# A nanobody interface on a bacterial 8-oxo-dGTP diphosphatase

The surface that the nanobody covered on its target, a bacterial 8-oxo-dGTP diphosphatase, ran from a tryptophan-bearing loop, across strands and neighbouring acidic helices, to a loop presenting tyrosine, aspartate and histidine. All structures and effects on binding described here were computed predictions, and none was measured.

Target sequence: MITVVAAIIRQDNTILLTRRKQGQWLAGYWEFPGSKLEDVETLQACLEREIHEELRLTVQAGDVVSTNIHTYDHATIRLVALETTIKEGSPVLTVHDDMAWVPVSRLLNYQLAPADIPVAQMLADR

Starting nanobody: EVQLVESGGGLVQAGGSLRLSCAASGRSISRYIMGWFRQAPGKERTFVARIEGKDGTTYYADSVKGRFTISRDNAKNTVYLQMNSLKPEDTAIYYCAAVESLFHSKGKEYWGQGTQVTVSS

Residues were numbered sequentially along each chain, without an antibody numbering scheme. In the starting model, framework residues and all three of the binder's complementarity-determining regions (CDRs) gathered around target Trp25. CDR2 met target Asp73, while CDR3 reached target Val4, Gly34 and Glu54. Each round applied one or more swaps to the incumbent, the best design up to that point.

## CDR3 and the surroundings of target Trp25

Round 1 combined G35I in CDR1 with V99W in CDR3. Binder Gly35 had grazed target Trp25, and Val99 had rested against it. The changes sharply decreased predicted affinity, and the starting design remained the incumbent. The variant could not be placed reliably on the target, possibly because the enlarged side chains left too little room for the tryptophan.

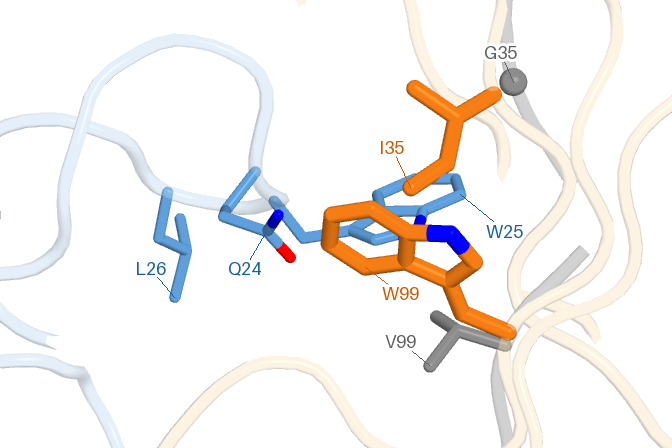
V99W and G35I laid onto the earlier pose near target Gln24, Trp25 and Leu26, with old side chains in gray, new ones in orange and target residues in blue. Throughout, dashed lines are the polar contacts of just the one model drawn; the text counts only contacts that most of the models share.

Round 2 introduced S101Y and E109D, both in CDR3. Binder Ser101 had only brushed target Ile77, whereas Glu109 had lain against target Trp25. The model suggested that the pair enhanced recognition, and both swaps entered the incumbent. Binder Tyr101 packed against target Ile2, Tyr72 and Ile77, and the backbone of binder Leu102 gained a hydrogen bond to that Tyr72. The shorter Asp109 only skimmed the target tryptophan. An aromatic ring filling hydrophobic space beyond a serine's reach was a plausible explanation, although neither swap was tested alone.

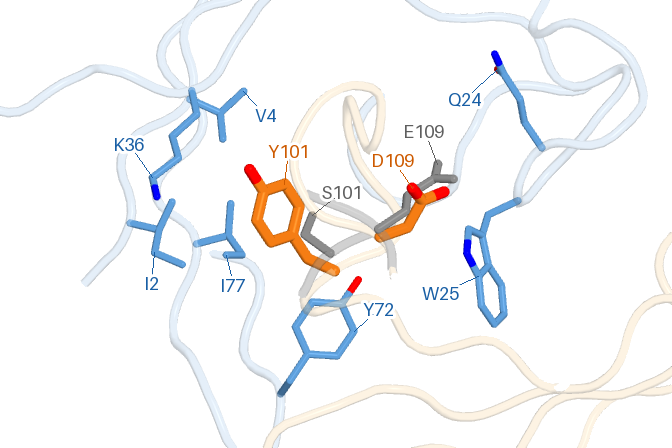
S101Y and E109D with target Ile2, Trp25, Tyr72 and Ile77.

Round 3 paired R31S in CDR1 with V99P. Binder Arg31 had made glancing contact with target His74, and Val99 had adjoined target Trp25. The variant was predicted to grip more loosely than the incumbent and was set aside. Binder Pro99 still met the tryptophan, but Tyr101 and Leu102 lost their contacts with target Tyr72, despite new packing elsewhere. Proline may have distorted the CDR3 backbone, though the loss of arginine could also have mattered.

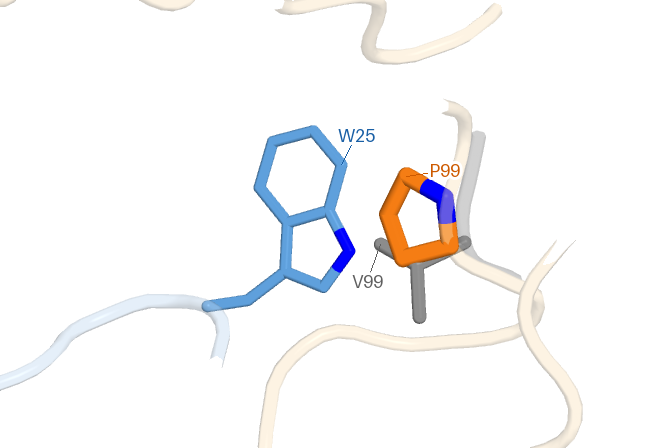
V99P beside target Trp25.

Round 4 made the CDR3 swaps E100D and H104F. The backbone of binder Glu100 had hydrogen-bonded to target His74. Binder His104 had packed against target Val4, Pro33 and Gly34 and bonded to the backbone of Phe32 and Gly34. The pair was expected to weaken the complex and was not kept. The pose shifted, with binder Asp100 forming a salt bridge to target Lys36 and binder Phe104 merely brushing target Leu26. Phenylalanine lacks the hydrogen-bonding nitrogens of histidine, so the loop may have lost an anchor.

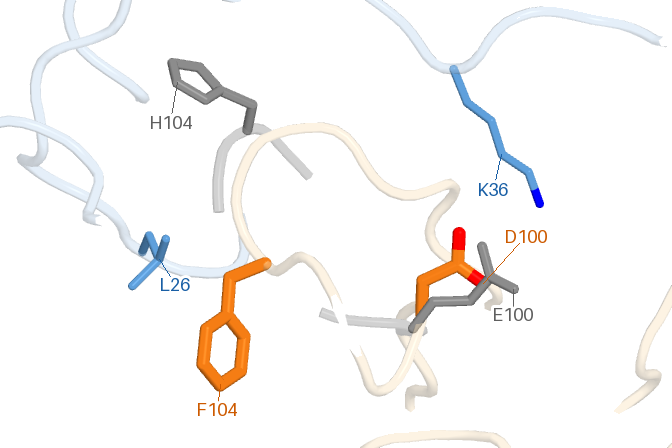
H104F and E100D near target Leu26 and Lys36, with the old binder laid onto the new pose.

Round 5 tested F103Y alone, at a CDR3 residue that had nestled against target Val4, Leu79 and Ala115. The swap was expected to leave binding about as it was, and the incumbent stood. Binder Tyr103 hydrogen-bonded to target Tyr72 and packed against it, Pro114 and Ala115. Binder Leu102 meanwhile lost its backbone bond to the same target tyrosine, suggesting a roughly even exchange.

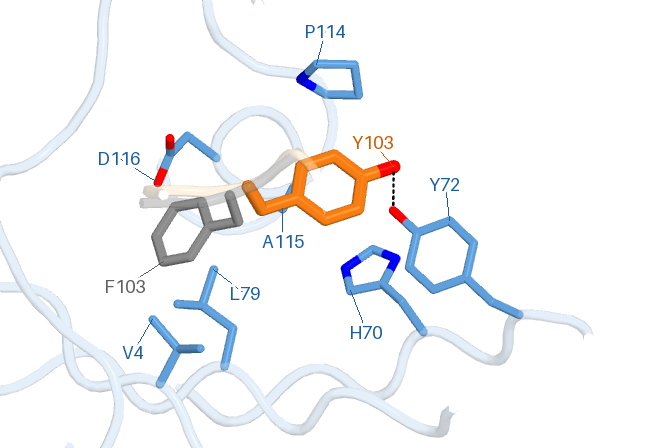
F103Y among target Val4, Tyr72, Leu79, Pro114 and Ala115.

## CDR2 and the reach of CDR3 across the strands

Round 6 combined D55Y in CDR2 with D109I in CDR3. These binder aspartates had lightly contacted target Asp73 and Trp25, respectively. The changes greatly decreased predicted affinity and were discarded. No dependable pose emerged, so the contacts could not show which swap was responsible.

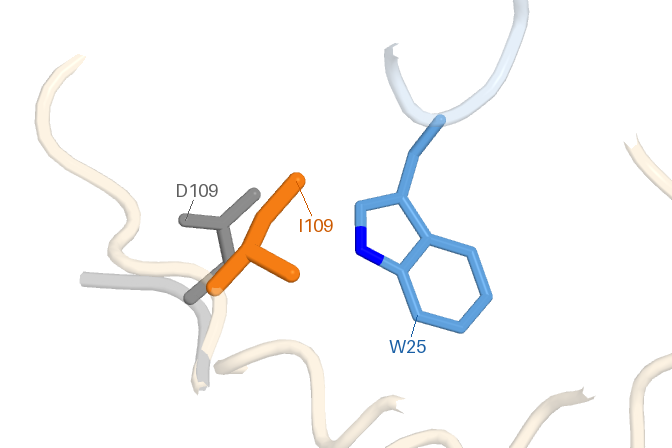
D109I laid onto the earlier pose beside target Trp25.

Round 7 brought together T57P in CDR2 and F103N. Binder Thr57 had made no consistent target contact, while Phe103 had sat against target Val4, Leu79 and Ala115. The model suggested enhanced recognition, and this variant became the incumbent. Binder Asn103 hydrogen-bonded to target Asp116, and binder Glu52 gained packing against target Tyr72, while Pro57 still had no stable partner. A small amide may have suited the nearby carboxylate, or proline may have steadied CDR2, but the two effects were not separated.

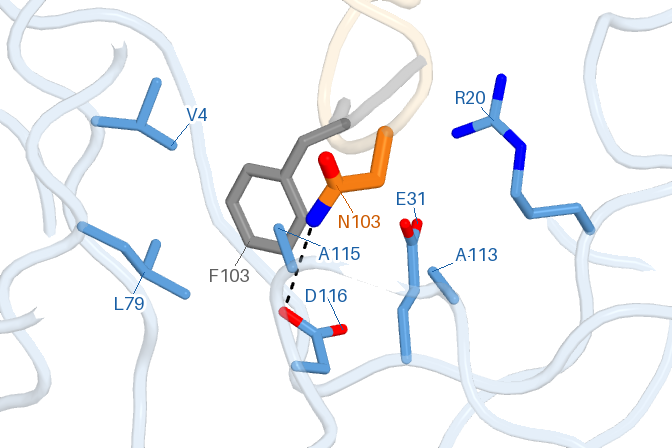
F103N with target Val4, Leu79, Ala115 and Asp116.

Round 8 introduced H104V and D109Y. Binder His104 had lain against target Val4, Glu31, Pro33 and Gly34 while bonding to the target backbone, and binder Asp109 had grazed target Trp25. With these swaps made, the binder was predicted to grip far more loosely, and the incumbent was retained. Binder Val104 kept some packing but none of the hydrogen bonds, and Asn103 exchanged target Asp116 for Tyr72. Binder Tyr109 gained contacts with target Gln24 and Trp25. As in round 4, removal of the histidine's polar ring was a likely but unisolated cause.

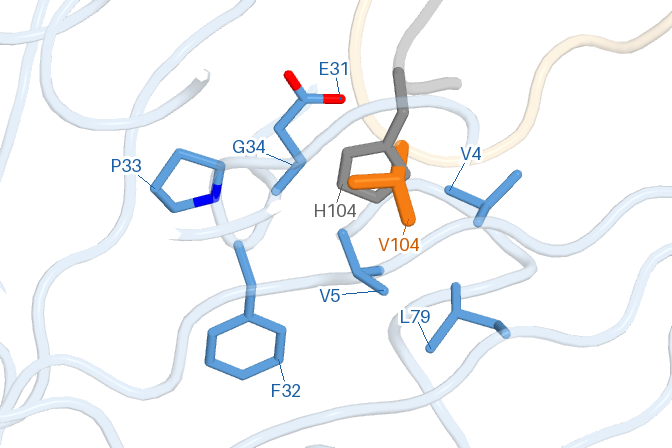
H104V with target Val4, Glu31, Phe32, Pro33 and Gly34.

Round 9 applied E100D by itself, shortening the binder residue whose backbone had bonded to target His74. It was expected to weaken the complex severely and was dropped. Binder Asp100 only skimmed target Ile2 and Ala75. Hydrogen bonds from binder Lys54 to target Asp73 and from binder His104 to target Gly34 also disappeared. Since the charge was unchanged, side-chain length or backbone preference probably mattered. The salt bridge that aspartate had formed alongside H104F did not recur.

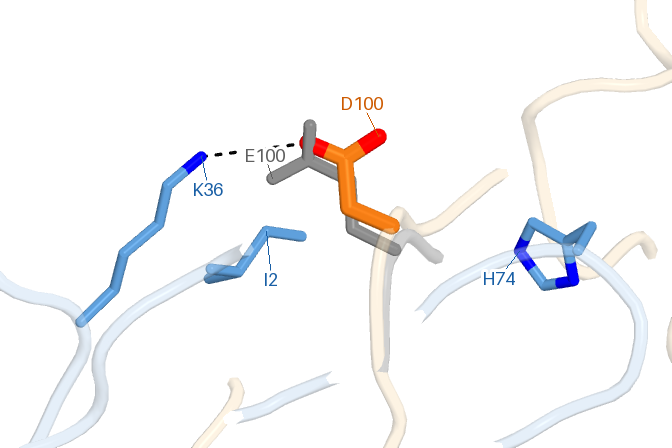
E100D near target Ile2, Lys36 and His74.

## The target loops bearing Asp73 and Trp25

Round 10 tested D55G at a CDR2 position that by then had no persistent target contact. The swap was expected to improve binding and was carried forward. The backbones of binder Gly55 and Gly53 hydrogen-bonded to target Asp73. Binder Glu52 bonded to that residue's backbone, although this brought like charges close together. Glycine probably let the turn fit more closely, while also removing a negative charge near an acidic target residue.

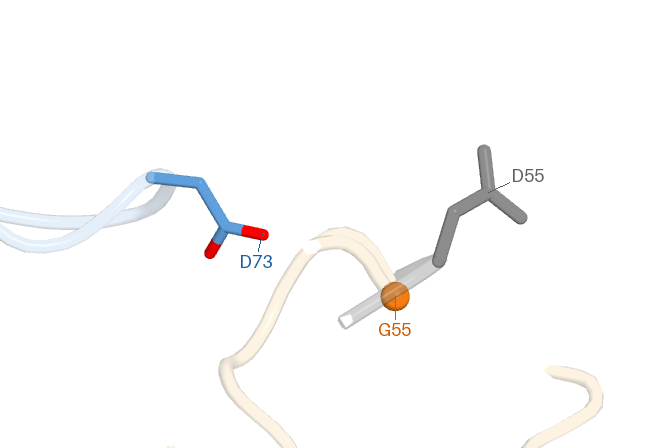
D55G beside target Asp73.

Round 11 returned to V99W, now alone, replacing the binder valine that rested against target Trp25. The change markedly decreased predicted affinity and was not adopted. No trustworthy pose was obtained. The swap was thus damaging in the model even without G35I, consistent with a space too confined for a second indole ring.

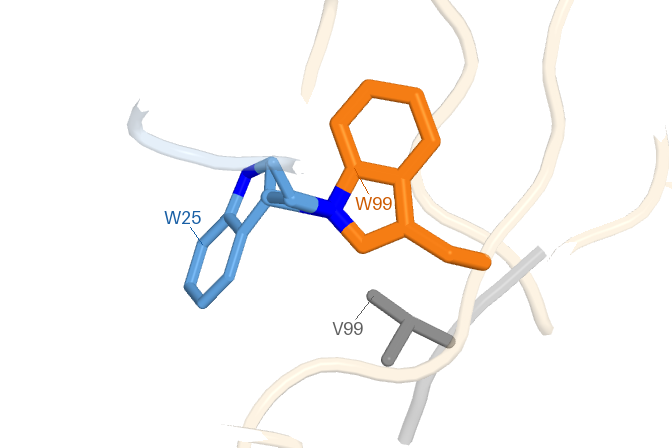
V99W beside target Trp25.

Round 12 made the single swap R31L, where the binder arginine had only brushed target His74. The model suggested that it strongly hindered recognition, leaving the incumbent in place. The variant had no well-defined placement, and so faint an original contact did not explain so large an effect.

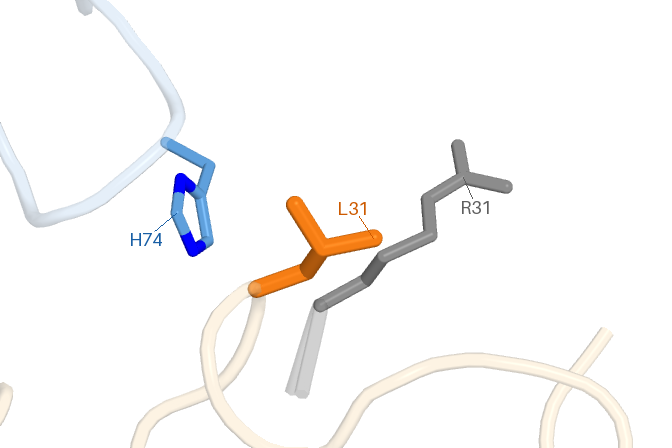
R31L near target His74.

Round 13 combined I33V in CDR1 with L102I in CDR3. Binder Ile33 had touched target Trp25, Tyr72 and His74, while binder Leu102 had touched target Trp25, Leu26 and Tyr72. The variant was predicted to hold the target much more loosely and was rejected. Both new residues kept contact with the tryptophan but lost the target's Tyr72 loop, and binder Gly55 lost its bond to target Asp73. Although chemically conservative, the changes in length and branching may together have broken a bridge between the two target loops.

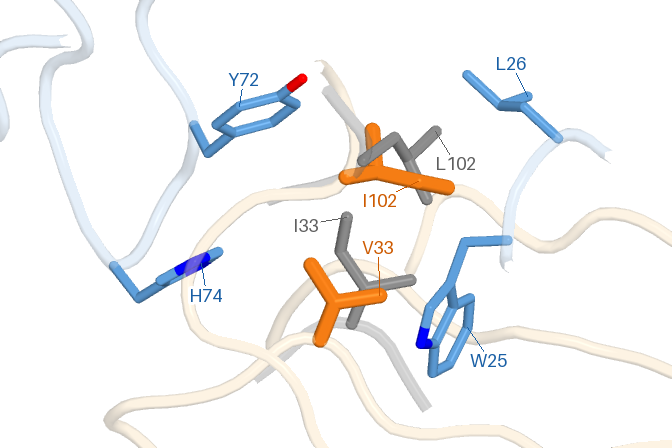
L102I and I33V with target Trp25, Leu26, Tyr72 and His74.

## The CDR2 turn and the charged residues of the site

Round 14 paired E52D with L102D. Binder Glu52 had engaged target Tyr72 and Asp73, and binder Leu102 had spanned target Trp25, Leu26 and Tyr72. The pair was expected to leave the complex about as strong, so the incumbent stayed. Binder Asp52 kept its packing but lost both the hydrogen bond and the like-charge approach to target Asp73. Binder Asp102 remained against target Trp25 and formed a salt bridge with target Arg20, while binder Phe47, Arg50 and Tyr59 picked up target Leu26. These gains may have offset the contacts given up.

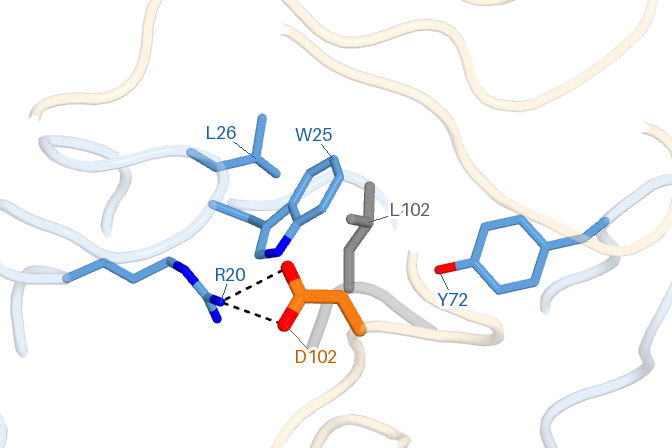
L102D with target Arg20, Trp25, Leu26 and Tyr72.

Round 15 introduced G56Y in CDR2 and K108T in CDR3. The backbone of binder Gly56 had bonded to target Asp73, and binder Lys108 had formed a salt bridge with target Glu38. The swaps were expected to weaken binding and were not retained. Binder Tyr56 only grazed target Asp73, Thr108 scarcely reached target Lys36, and neighbouring CDR2 contacts fell away. Either a disturbed glycine turn or the missing charge pair could have accounted for the decline.

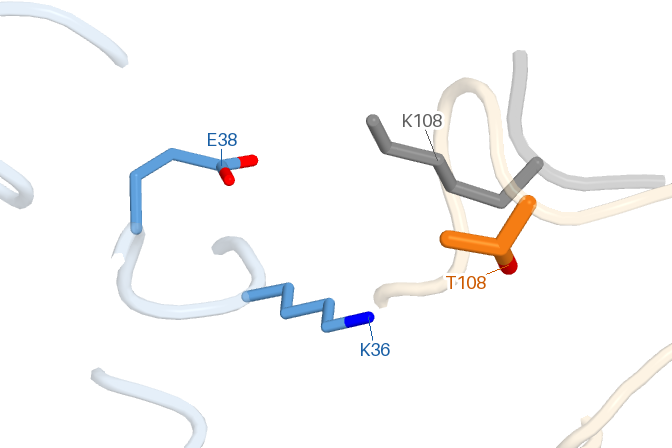
K108T near target Lys36 and Glu38.

Round 16 combined E52K with N103M. Binder Glu52 had contacted target Tyr72 and Asp73, while binder Asn103 had lain against target Ala113 and bonded to Asp116. The changes steeply decreased predicted affinity and were discarded. Binder Lys52 found no lasting partner despite the nearby target aspartate, and Gly53 lost its backbone bonds to that loop. Binder Met103 packed against target His70, Ile77 and Ala115, which apparently could not compensate for the polar contacts lost at the two sites.

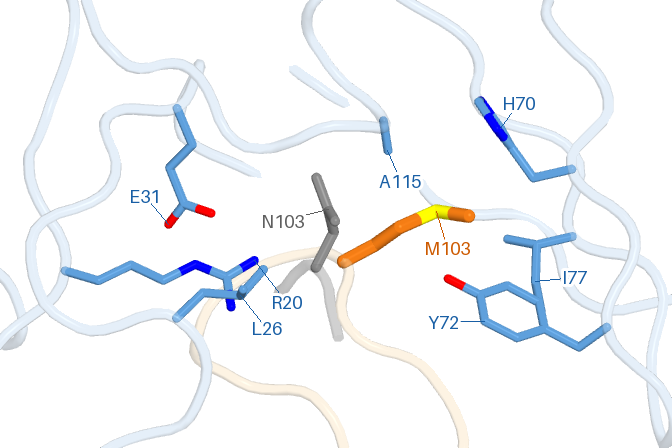
N103M among target His70, Tyr72, Ile77 and Ala115.

Round 17 joined R31L to G53N. Binder Arg31 had skimmed target His74, and the backbone of binder Gly53 had bonded to target Asp73 and His74. The model suggested that the pair greatly hindered recognition, and neither swap was kept. No credible pose was found. Because R31L had done the same alone, little could be inferred about the asparagine.

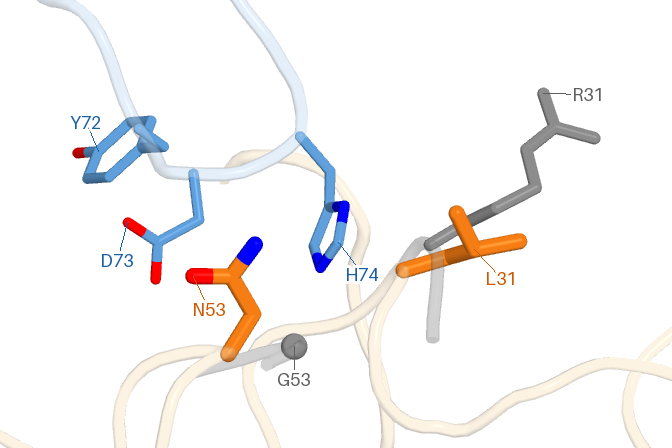
G53N and R31L near target Tyr72, Asp73 and His74.

## The interface as a whole

The best design was the incumbent established in round 10, carrying D55G, T57P, S101Y, F103N and E109D. Its interface was modelled with confidence, and its predicted binding was far better than that of the starting nanobody.

Final nanobody: EVQLVESGGGLVQAGGSLRLSCAASGRSISRYIMGWFRQAPGKERTFVARIEGKGGPTYYADSVKGRFTISRDNAKNTVYLQMNSLKPEDTAIYYCAAVEYLNHSKGKDYWGQGTQVTVSS

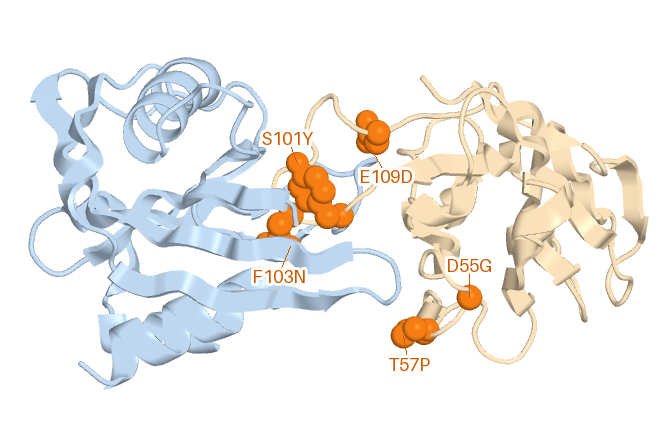
The whole final complex, with the target in pale blue, the binder in pale orange and side chains that differ from the start as orange spheres.

The predictions favoured a close but uncrowded fit around target Trp25, supplied by binder residues including Ile33, Phe37, Arg50, Val99 and Leu102. At target Asp73 they favoured backbone hydrogen bonds from a glycine-rich CDR2 turn, with binder Gly55 the only improvement isolated by a single swap.

In CDR3, the preferred binder had glutamate at 100, an aromatic ring at 101 against the target's strands, a small polar residue at 103 facing target Asp116, and histidine at 104 bonding to the target backbone. Binder Lys106 and Lys108 paired with target glutamates. Most of these preferences rested on paired swaps or contacts alone, and there was some latitude: tyrosine matched phenylalanine at 103, and aspartates at 52 and 102 were tolerated together.

The predictions argued most directly against tryptophan at binder position 99, aspartate at 100 and leucine at 31. With less certainty, they disfavoured nonpolar replacements for binder His104, bulky residues at 55 or 56, lysine at 52 together with methionine at 103, and joint reshaping of the hydrophobic side chains at 33 and 102.